Interviewer: How does a small helical binder grip a site where greasy strand side chains lie among polar loops, exposed backbone and a charged helix? It has to cover the nonpolar surface without leaving polar groups stripped of water and unpaired. The target here is a NUDIX hydrolase from Bacillales, and the design is an 85-residue minibinder.

Target sequence: MRTRGSAIIIQNDKVAVIKRVRNGDVYYVFPGGGVEHGETPEEATIREAYEELGVVISVIAPFIEVAYNGRQVYFLAQILKGEFGTGEGEEFQNNGNGRGTYEPMWIDLDLLSTLNIKPQEVAEVLHRKAAGTGLN

Starting binder: MTLVEKIKKFARELLKKFEENSPDEILEAFKDFFEKNFDEMTIKDIQFFVQARKLFLEYEYEYYFGDGGGGLKKAKKKLLKFLKQ

Folding the sequences together gives this model.
Amino acid sequence: MRTRGSAIIIQNDKVAVIKRVRNGDVYYVFPGGGVEHGETPEEATIREAYEELGVVISVIAPFIEVAYNGRQVYFLAQILKGEFGTGEGEEFQNNGNGRGTYEPMWIDLDLLSTLNIKPQEVAEVLHRKAAGTGLN
Amino acid sequence: MTLVEKIKKFARELLKKFEENSPDEILEAFKDFFEKNFDEMTIKDIQFFVQARKLFLEYEYEYYFGDGGGGLKKAKKKLLKFLKQ
Repeated sequence: MRTRGSAIIIQNDKVAVIKRVRNGDVYYVFPGGGVEHGETPEEATIREAYEELGVVISVIAPFIEVAYNGRQVYFLAQILKGEFGTGEGEEFQNNGNGRGTYEPMWIDLDLLSTLNIKPQEVAEVLHRKAAGTGLN
Repeated sequence: MTLVEKIKKFARELLKKFEENSPDEILEAFKDFFEKNFDEMTIKDIQFFVQARKLFLEYEYEYYFGDGGGGLKKAKKKLLKFLKQ
């Protein structure tokens, strides 16, 4: 199974996600993707943020690691430059049959629990921290 | 001590060490702080932390690559003002 790197980007009480609509299913994922040969999870996360969001990020620290069809590492990150939503990656260029749609967006952290976030474990951590109790 | 107070103290001590020309891994110091305090941090704490780091790195940039004038003084003033809140 391939390791994945993903970004947790928080600003203005919102988190960056990608809305997916495929075959009538609506779900949300964090910007990220599979680690390629010769790449660290941090490097994969930076590459995917550029491809999917159109931004250059700084990876600050590991945020959480989960087991979800392999190892998934989520990194706290900050946008350095670029305009959010201007991604030019393969996902945006292949709007063809069966792939569904990709829509980068900012979601209010207090609304996260109302959305079909994948993986749910990460959404639960963010929700608890948004409620002011922090992760125990 | 609140997490914001911990972040302010951390950032001020790091600034003192940086200006005393101590060997310094600014990025690693912020990473280590986050990892050690992750369980206690709320979203508000994380946003404050991320902003503190941003302002610190802007100051560091001016320190090494600025023209030695108003940019450095401005960056330091902005960082210190933020840490006083």

Designer: The structures and every gain or loss in binding are computed predictions, with no measurement to confirm them. The binder meets the site with its second and third helices and the loop between them. All changes are to the binder, and I mark target residues as such. Each round starts from the running best, and its changes carry forward only if they beat it.

Interviewer: The first round is I46M+K54R, in the third helix. I46 rests on target L76, and K54 on target Q78. What happens?

Designer: The design is predicted to bind worse. R54 keeps its partner, while M46 leaves target L76 for target F63 and K129. A flexible methionine may fill that space less well, though either change could be responsible.

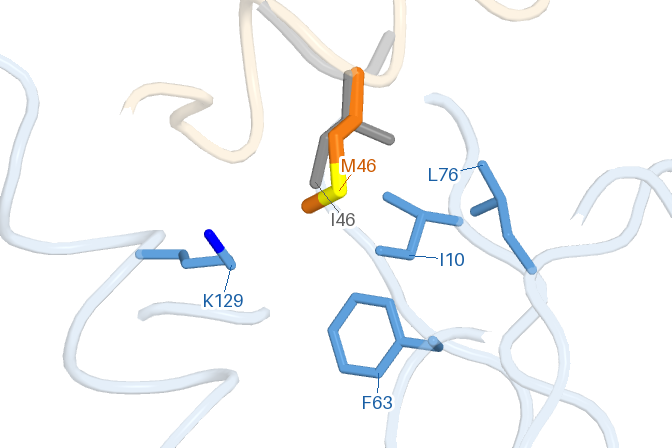
I46M near target I10, F63, L76 and K129, with the old side chain gray, the new one orange and target residues blue. Here and below, any dashes link polar atoms that lie close in one sampled model; the description keeps to bonds found in a majority of the models.

Interviewer: What about F34H+V50I+K54T? F34, in the second helix, lies against target A61, F63 and L76. V50 meets target I60, L76 and Q78, the last of which K54 also touches.

Designer: The modelled interface deteriorates. H34 hydrogen-bonds to the backbone of target P62 but loses target F63. I50 gives up target Q78, which now hydrogen-bonds to binder T54 and R53. The new polar contacts may not repay the lost packing.

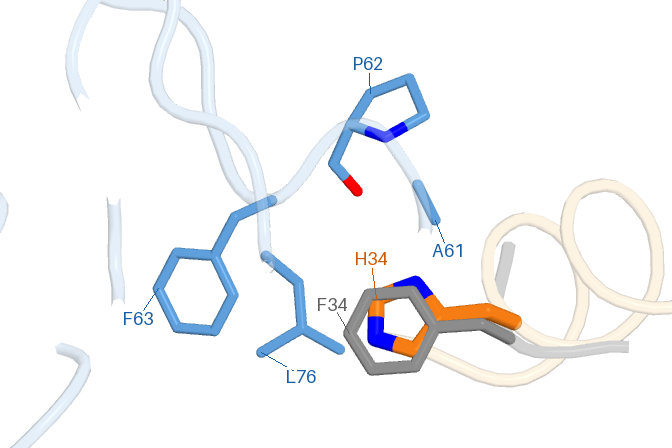
F34H beside target A61, P62, F63 and L76.

Interviewer: Next is Q47M+V50I+K54Y. Q47, in the third helix, touches target I10 and hydrogen-bonds to target N12 and D13. V50 and K54 still share target Q78.

Designer: This is predicted to bind better and becomes the running best. M47 keeps only the contact with target I10, while I50 and Y54 retain their predecessors' partners. The larger side chains at 50 and 54 plausibly cover the strands more fully, but no single change can take the credit.

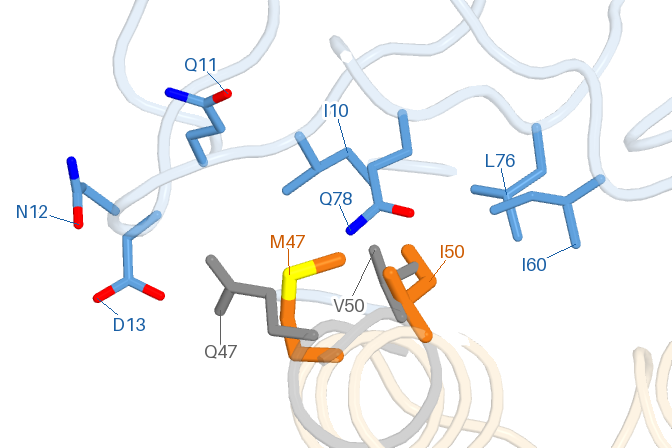
V50I and Q47M with target I10, N12, D13, I60, L76 and Q78.

Interviewer: In the second helix, K31 leans on target A61 and P62, and E35 on target P62. How does K31G+E35V fare?

Designer: It is far inferior by the score. V35 still reaches target P62, but G31 only grazes target I60 and A61, and I50 loses target Q78. Glycine removes a packing side chain and tends to loosen helices, which makes it the likelier culprit.

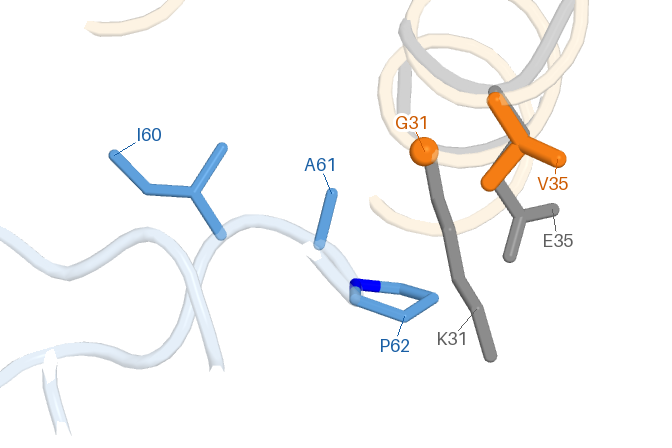
K31G and E35V alongside target I60, A61 and P62.

Interviewer: And Y63F+F65K? Both sit farther along the binder's third helix, with no lasting target contact.

Designer: The pair is superior by the score and carries forward. Neither new residue settles against the target, so the contacts do not explain the gain.

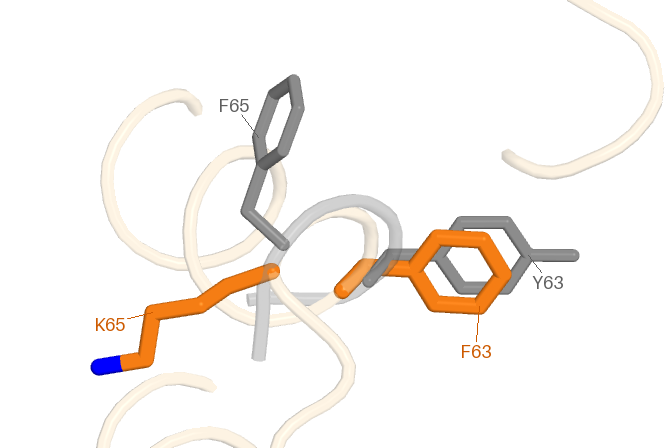
Y63F and F65K, with no target residue near enough to draw.

Interviewer: F38, in the second helix, contacts target F63 and K129, with a backbone hydrogen bond to the latter. I46 sits on target L76. What does F38Y+I46Y do?

Designer: It is predicted to bind much worse, and the binder has no reliable placement. Perhaps this nonpolar patch cannot accommodate the extra bulk and hydroxyl groups, but there are no dependable contacts to check that against.

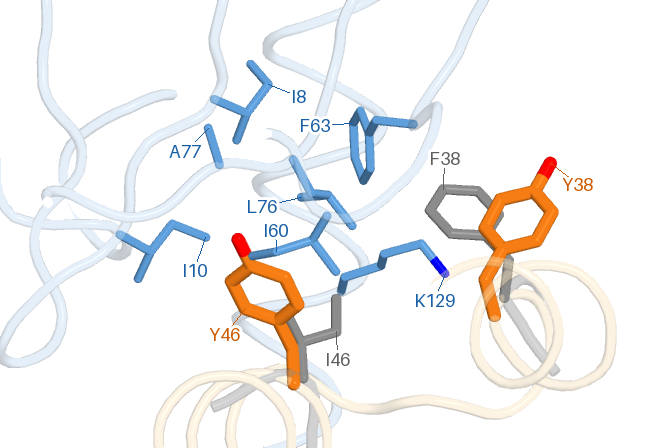
F38Y and I46Y among target I10, I60, F63, L76 and K129.

Interviewer: Then comes F34H+E35T+D39P. F34 covers target A61, F63 and L76, E35 meets target P62, and D39 brushes target K129 and G134.

Designer: The modelled interface deteriorates sharply. H34 again trades target F63 for a backbone hydrogen bond, and T35 and P39 make only glancing contact. F49 gains target I60, but I43 loses target I10 and R53 its bond to target S58. Threonine and proline both suit helices poorly, so distortion may compound the lost packing.

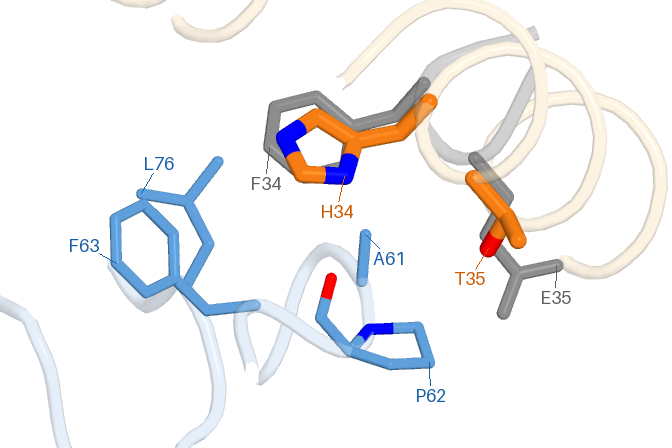
F34H and E35T facing target A61, P62, F63 and L76.

Interviewer: What of T42H+I50Y? T42, in the connecting loop, touches target G132, and I50 lies across target I60, L76 and Q78.

Designer: That design is far inferior by the score, and its position on the target is uncertain. Tyrosine may be too large where valine and isoleucine both fit, though the histidine could also disturb the loop.

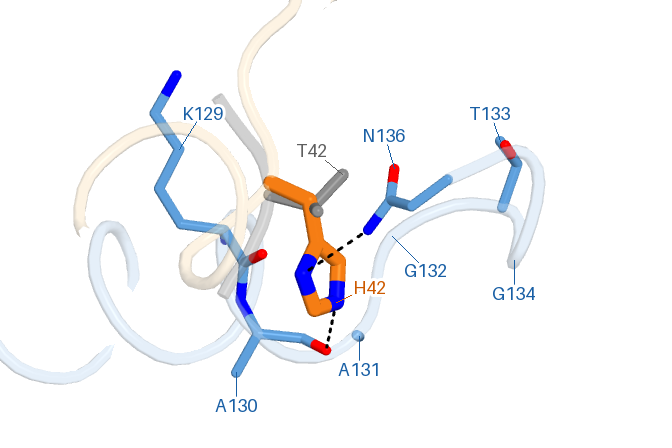
T42H near target K129, A130, G132 and G134.

Interviewer: F34N+Y54R replaces the ring on target A61, F63 and L76 and the ring on target Q78. What follows?

Designer: It is predicted to bind far worse, with no trustworthy arrangement of the complex. Small, polar asparagine would probably leave the hydrophobic patch poorly covered, and arginine may add its own cost.

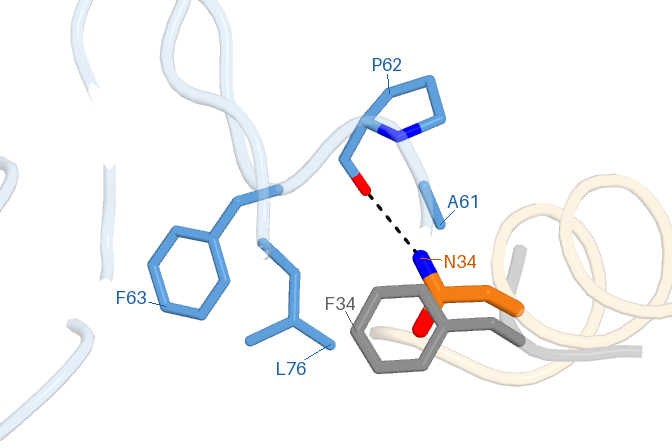
F34N with target A61, P62, F63 and L76.

Interviewer: Now E35V+M47Q. E35 contacts target P62, and M47 target I10.

Designer: The modelled interface improves, giving a new running best. V35 stays on target P62. Q47 keeps target I10 and recovers hydrogen bonds to the backbone of target N12 and D13 and to that aspartate's side chain. Valine plausibly suits the nonpolar proline ring, and an amide the polar loop, but their contributions are not separated.

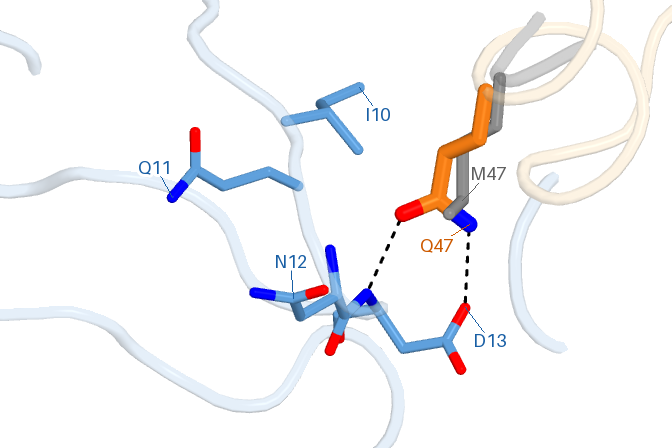
M47Q beside target I10, Q11, N12 and D13.

Interviewer: How about D39W+M41D+Q47H? D39 skims target K129 and N136, loop residue M41 has a backbone hydrogen bond to target K129, and Q47 bonds to target N12 and D13.

Designer: By the score it is far inferior, and no binding position is dependable. A bulky ring, a relocated negative charge and the loss of the amide arrive together, so the cause stays open.

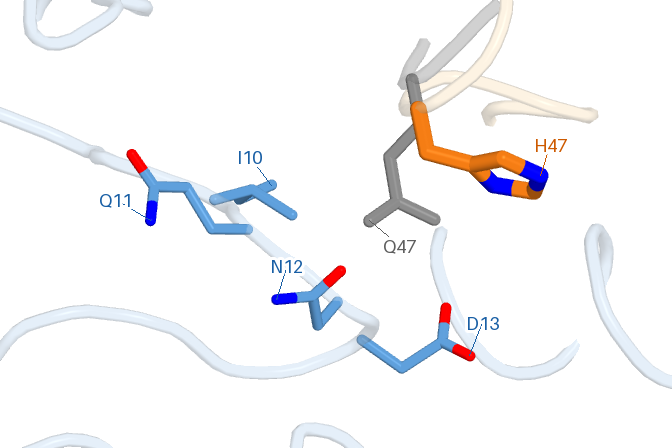
Q47H near target I10, Q11, N12 and D13.

Interviewer: With F34 on target A61, F63 and L76, and Q47 on target I10, N12 and D13, what does F34W+Q47K bring?

Designer: The design is predicted to bind much worse, despite some attractive contacts. W34 keeps the old partners and adds packing and a hydrogen bond at target P62. K47 forms a salt bridge with target D13, and K31 forms one with target E42. However, the glutamine's contacts vanish, K31 and V35 leave target P62, and I43 leaves target I10. The larger ring may displace its neighbors, and a salt bridge may be a poor substitute for bonds to the backbone.

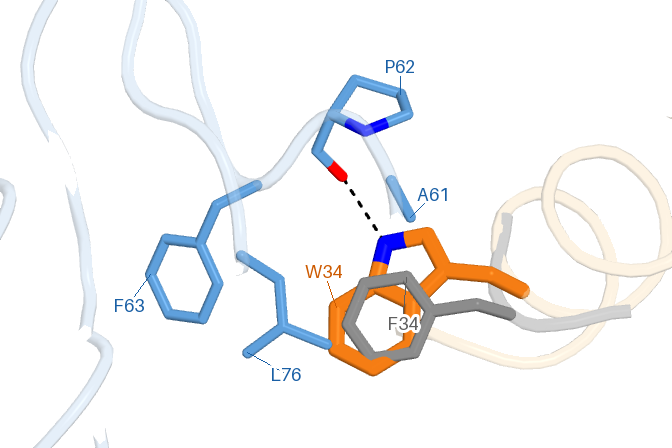
F34W against target A61, P62, F63 and L76.

Interviewer: I43K+K44E alters the start of the third helix. I43 nestles among target I10, L109, K129 and A130, bonding backbone to backbone with that lysine. K44 has a salt bridge to target D13.

Designer: Here the modelled interface deteriorates. K43 keeps the backbone bond and pairs with target D13 and D110, but loses target I10. E44 puts a negative charge beside target D13. Repulsion and reduced hydrophobic packing could outweigh the new salt bridges.

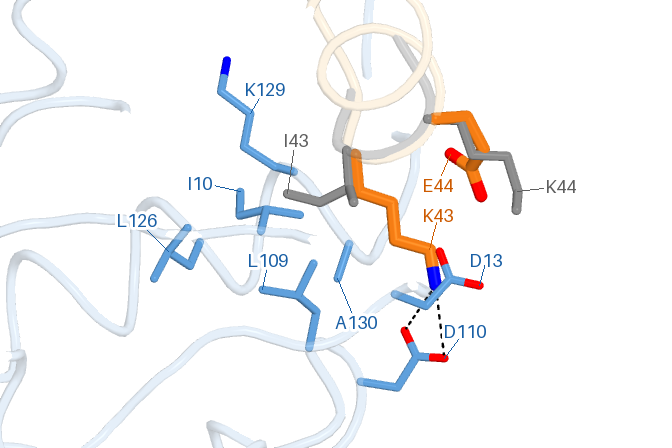
I43K and K44E among target I10, D13, L109, D110, K129 and A130.

Interviewer: And K31N+F38R? K31 rests on target A61 and P62, and F38 on target F63 and K129.

Designer: It comes out inferior by the score. N31 retains only target A61. R38 touches target F63 and hydrogen-bonds to the backbone of target P62, but no longer packs against target K129, although its backbone bond survives. Lost packing at either position may be the reason.

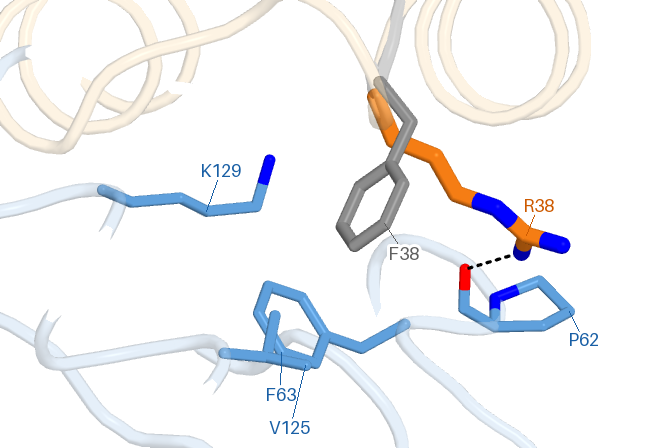
F38R with target P62, F63, V125 and K129.

Interviewer: Consider F34H+F38I+Y54L. Both phenylalanines touch target F63, and Y54 lies on target Q78.

Designer: This combination is predicted to bind far worse. H34 loses target F63, I38 stops packing against target K129, and L54 hardly reaches target Q78, which bonds to R53 instead. V35 also loses target P62. The smaller side chains seem unable to span what the original rings cover.

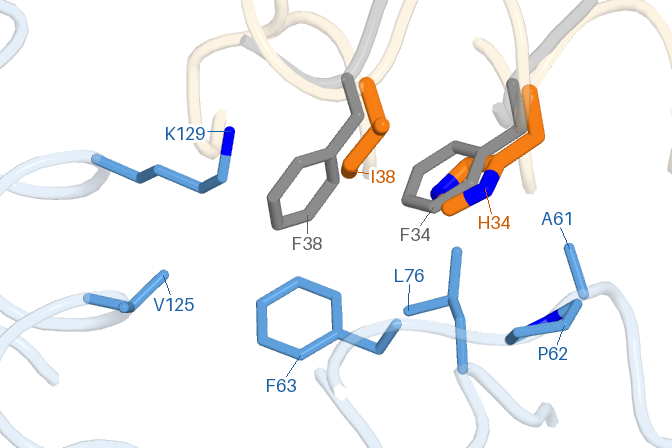
F34H and F38I beside target A61, P62, F63, L76 and K129.

Interviewer: What happens with Q47E+R53K? Q47 bonds to target N12 and D13. R53, in the third helix, lies on target I60 and hydrogen-bonds to target S58.

Designer: The result is inferior by the score. E47 keeps target I10 and the backbone bonds, but brings a like charge close to target D13. K53 holds target I60 without the bond to target S58. Charge repulsion and lysine's shorter reach are both plausible costs.

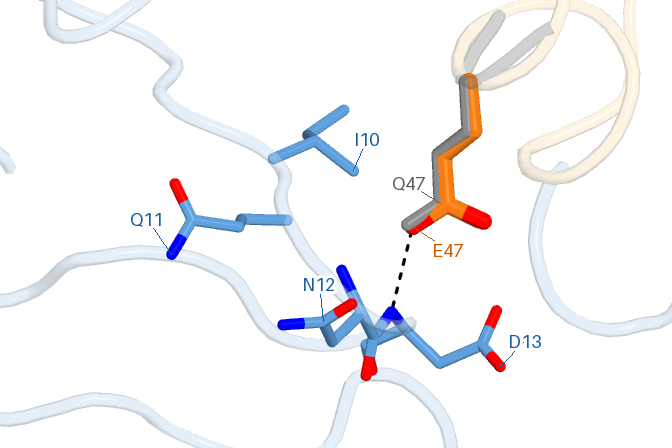
Q47E facing target I10, Q11, N12 and D13.

Interviewer: In the same helix, F49 lightly touches target I60, and Y54 covers target Q78. How does F49A+Y54L do?

Designer: The modelled interface deteriorates greatly. A49 has no persistent contact, and L54 only skims target Q78, which again bonds to R53. Farther off, F34 shifts from target F63 to target I60, and K31 and V35 lose target P62. That suggests the binder sits differently, perhaps because F49 helps support its helices.

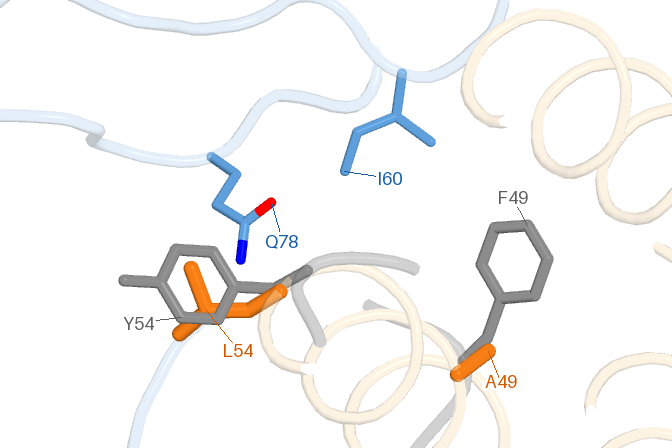
Y54L and F49A near target I60 and Q78.

Interviewer: And F38H+M41F? F38 lies against target F63 and K129, and both binder residues make backbone hydrogen bonds to that lysine.

Designer: It is predicted to bind worse. Those bonds persist, and both H38 and I46 touch target F63, but H38 lacks the packing against target K129. F41 adds no contact. A smaller, more polar ring may cover the lysine's hydrocarbon stem less well.

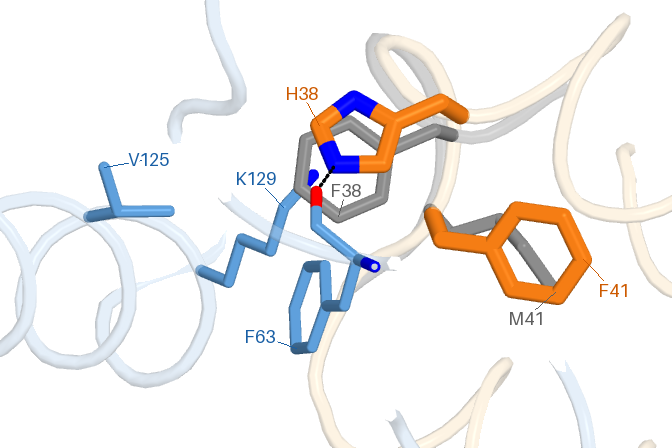
F38H and M41F with target F63, V125 and K129.

Interviewer: Which design is best overall?

Designer: The one carrying E35V+V50I+K54Y+Y63F+F65K, with glutamine restored at 47. It is predicted to bind far better than the start, and its interface is modelled with confidence.

Final binder: MTLVEKIKKFARELLKKFEENSPDEILEAFKDFFVKNFDEMTIKDIQFFIQARYLFLEYEYEFYKGDGGGGLKKAKKKLLKFLKQ

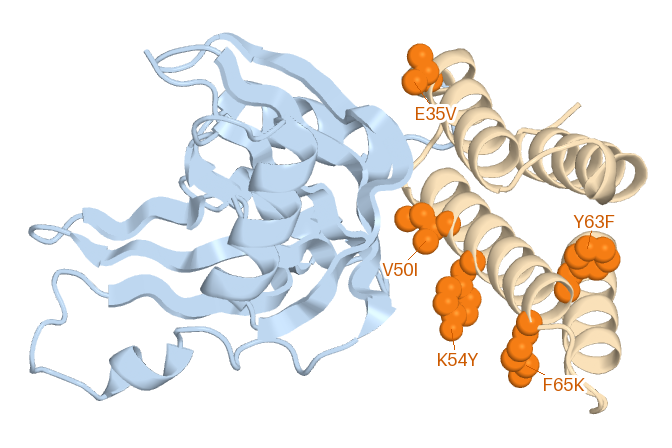
The whole final complex, with the target pale blue, the binder pale orange and side chains that differ from the start as orange spheres.

Interviewer: So what does this target want from a binder?

Designer: The predictions favor a closely fitted hydrophobic center. That means phenylalanines at 34 and 38 around target F63, and isoleucines at 43, 46 and 50 across target I10, L109, L76 and I60. Around it they favor K31 and V35 against target P62, and Y54 over target Q78. At the polar edge, they favor Q47's neutral amide at target N12 and D13, K44's positive charge beside that aspartate, R53 reaching target S58, and backbone bonds from the binder's loop region to target K129.

They disfavor polar or differently sized replacements for the central phenylalanines, tyrosine at 46 or 50, acids near target D13, glycine or proline in the second helix, and trimming the rings at 49 and 54. Every round combines changes, so these preferences are inferences. Across them, new hydrogen bonds and salt bridges repeatedly fail to rescue predicted binding when existing packing is lost.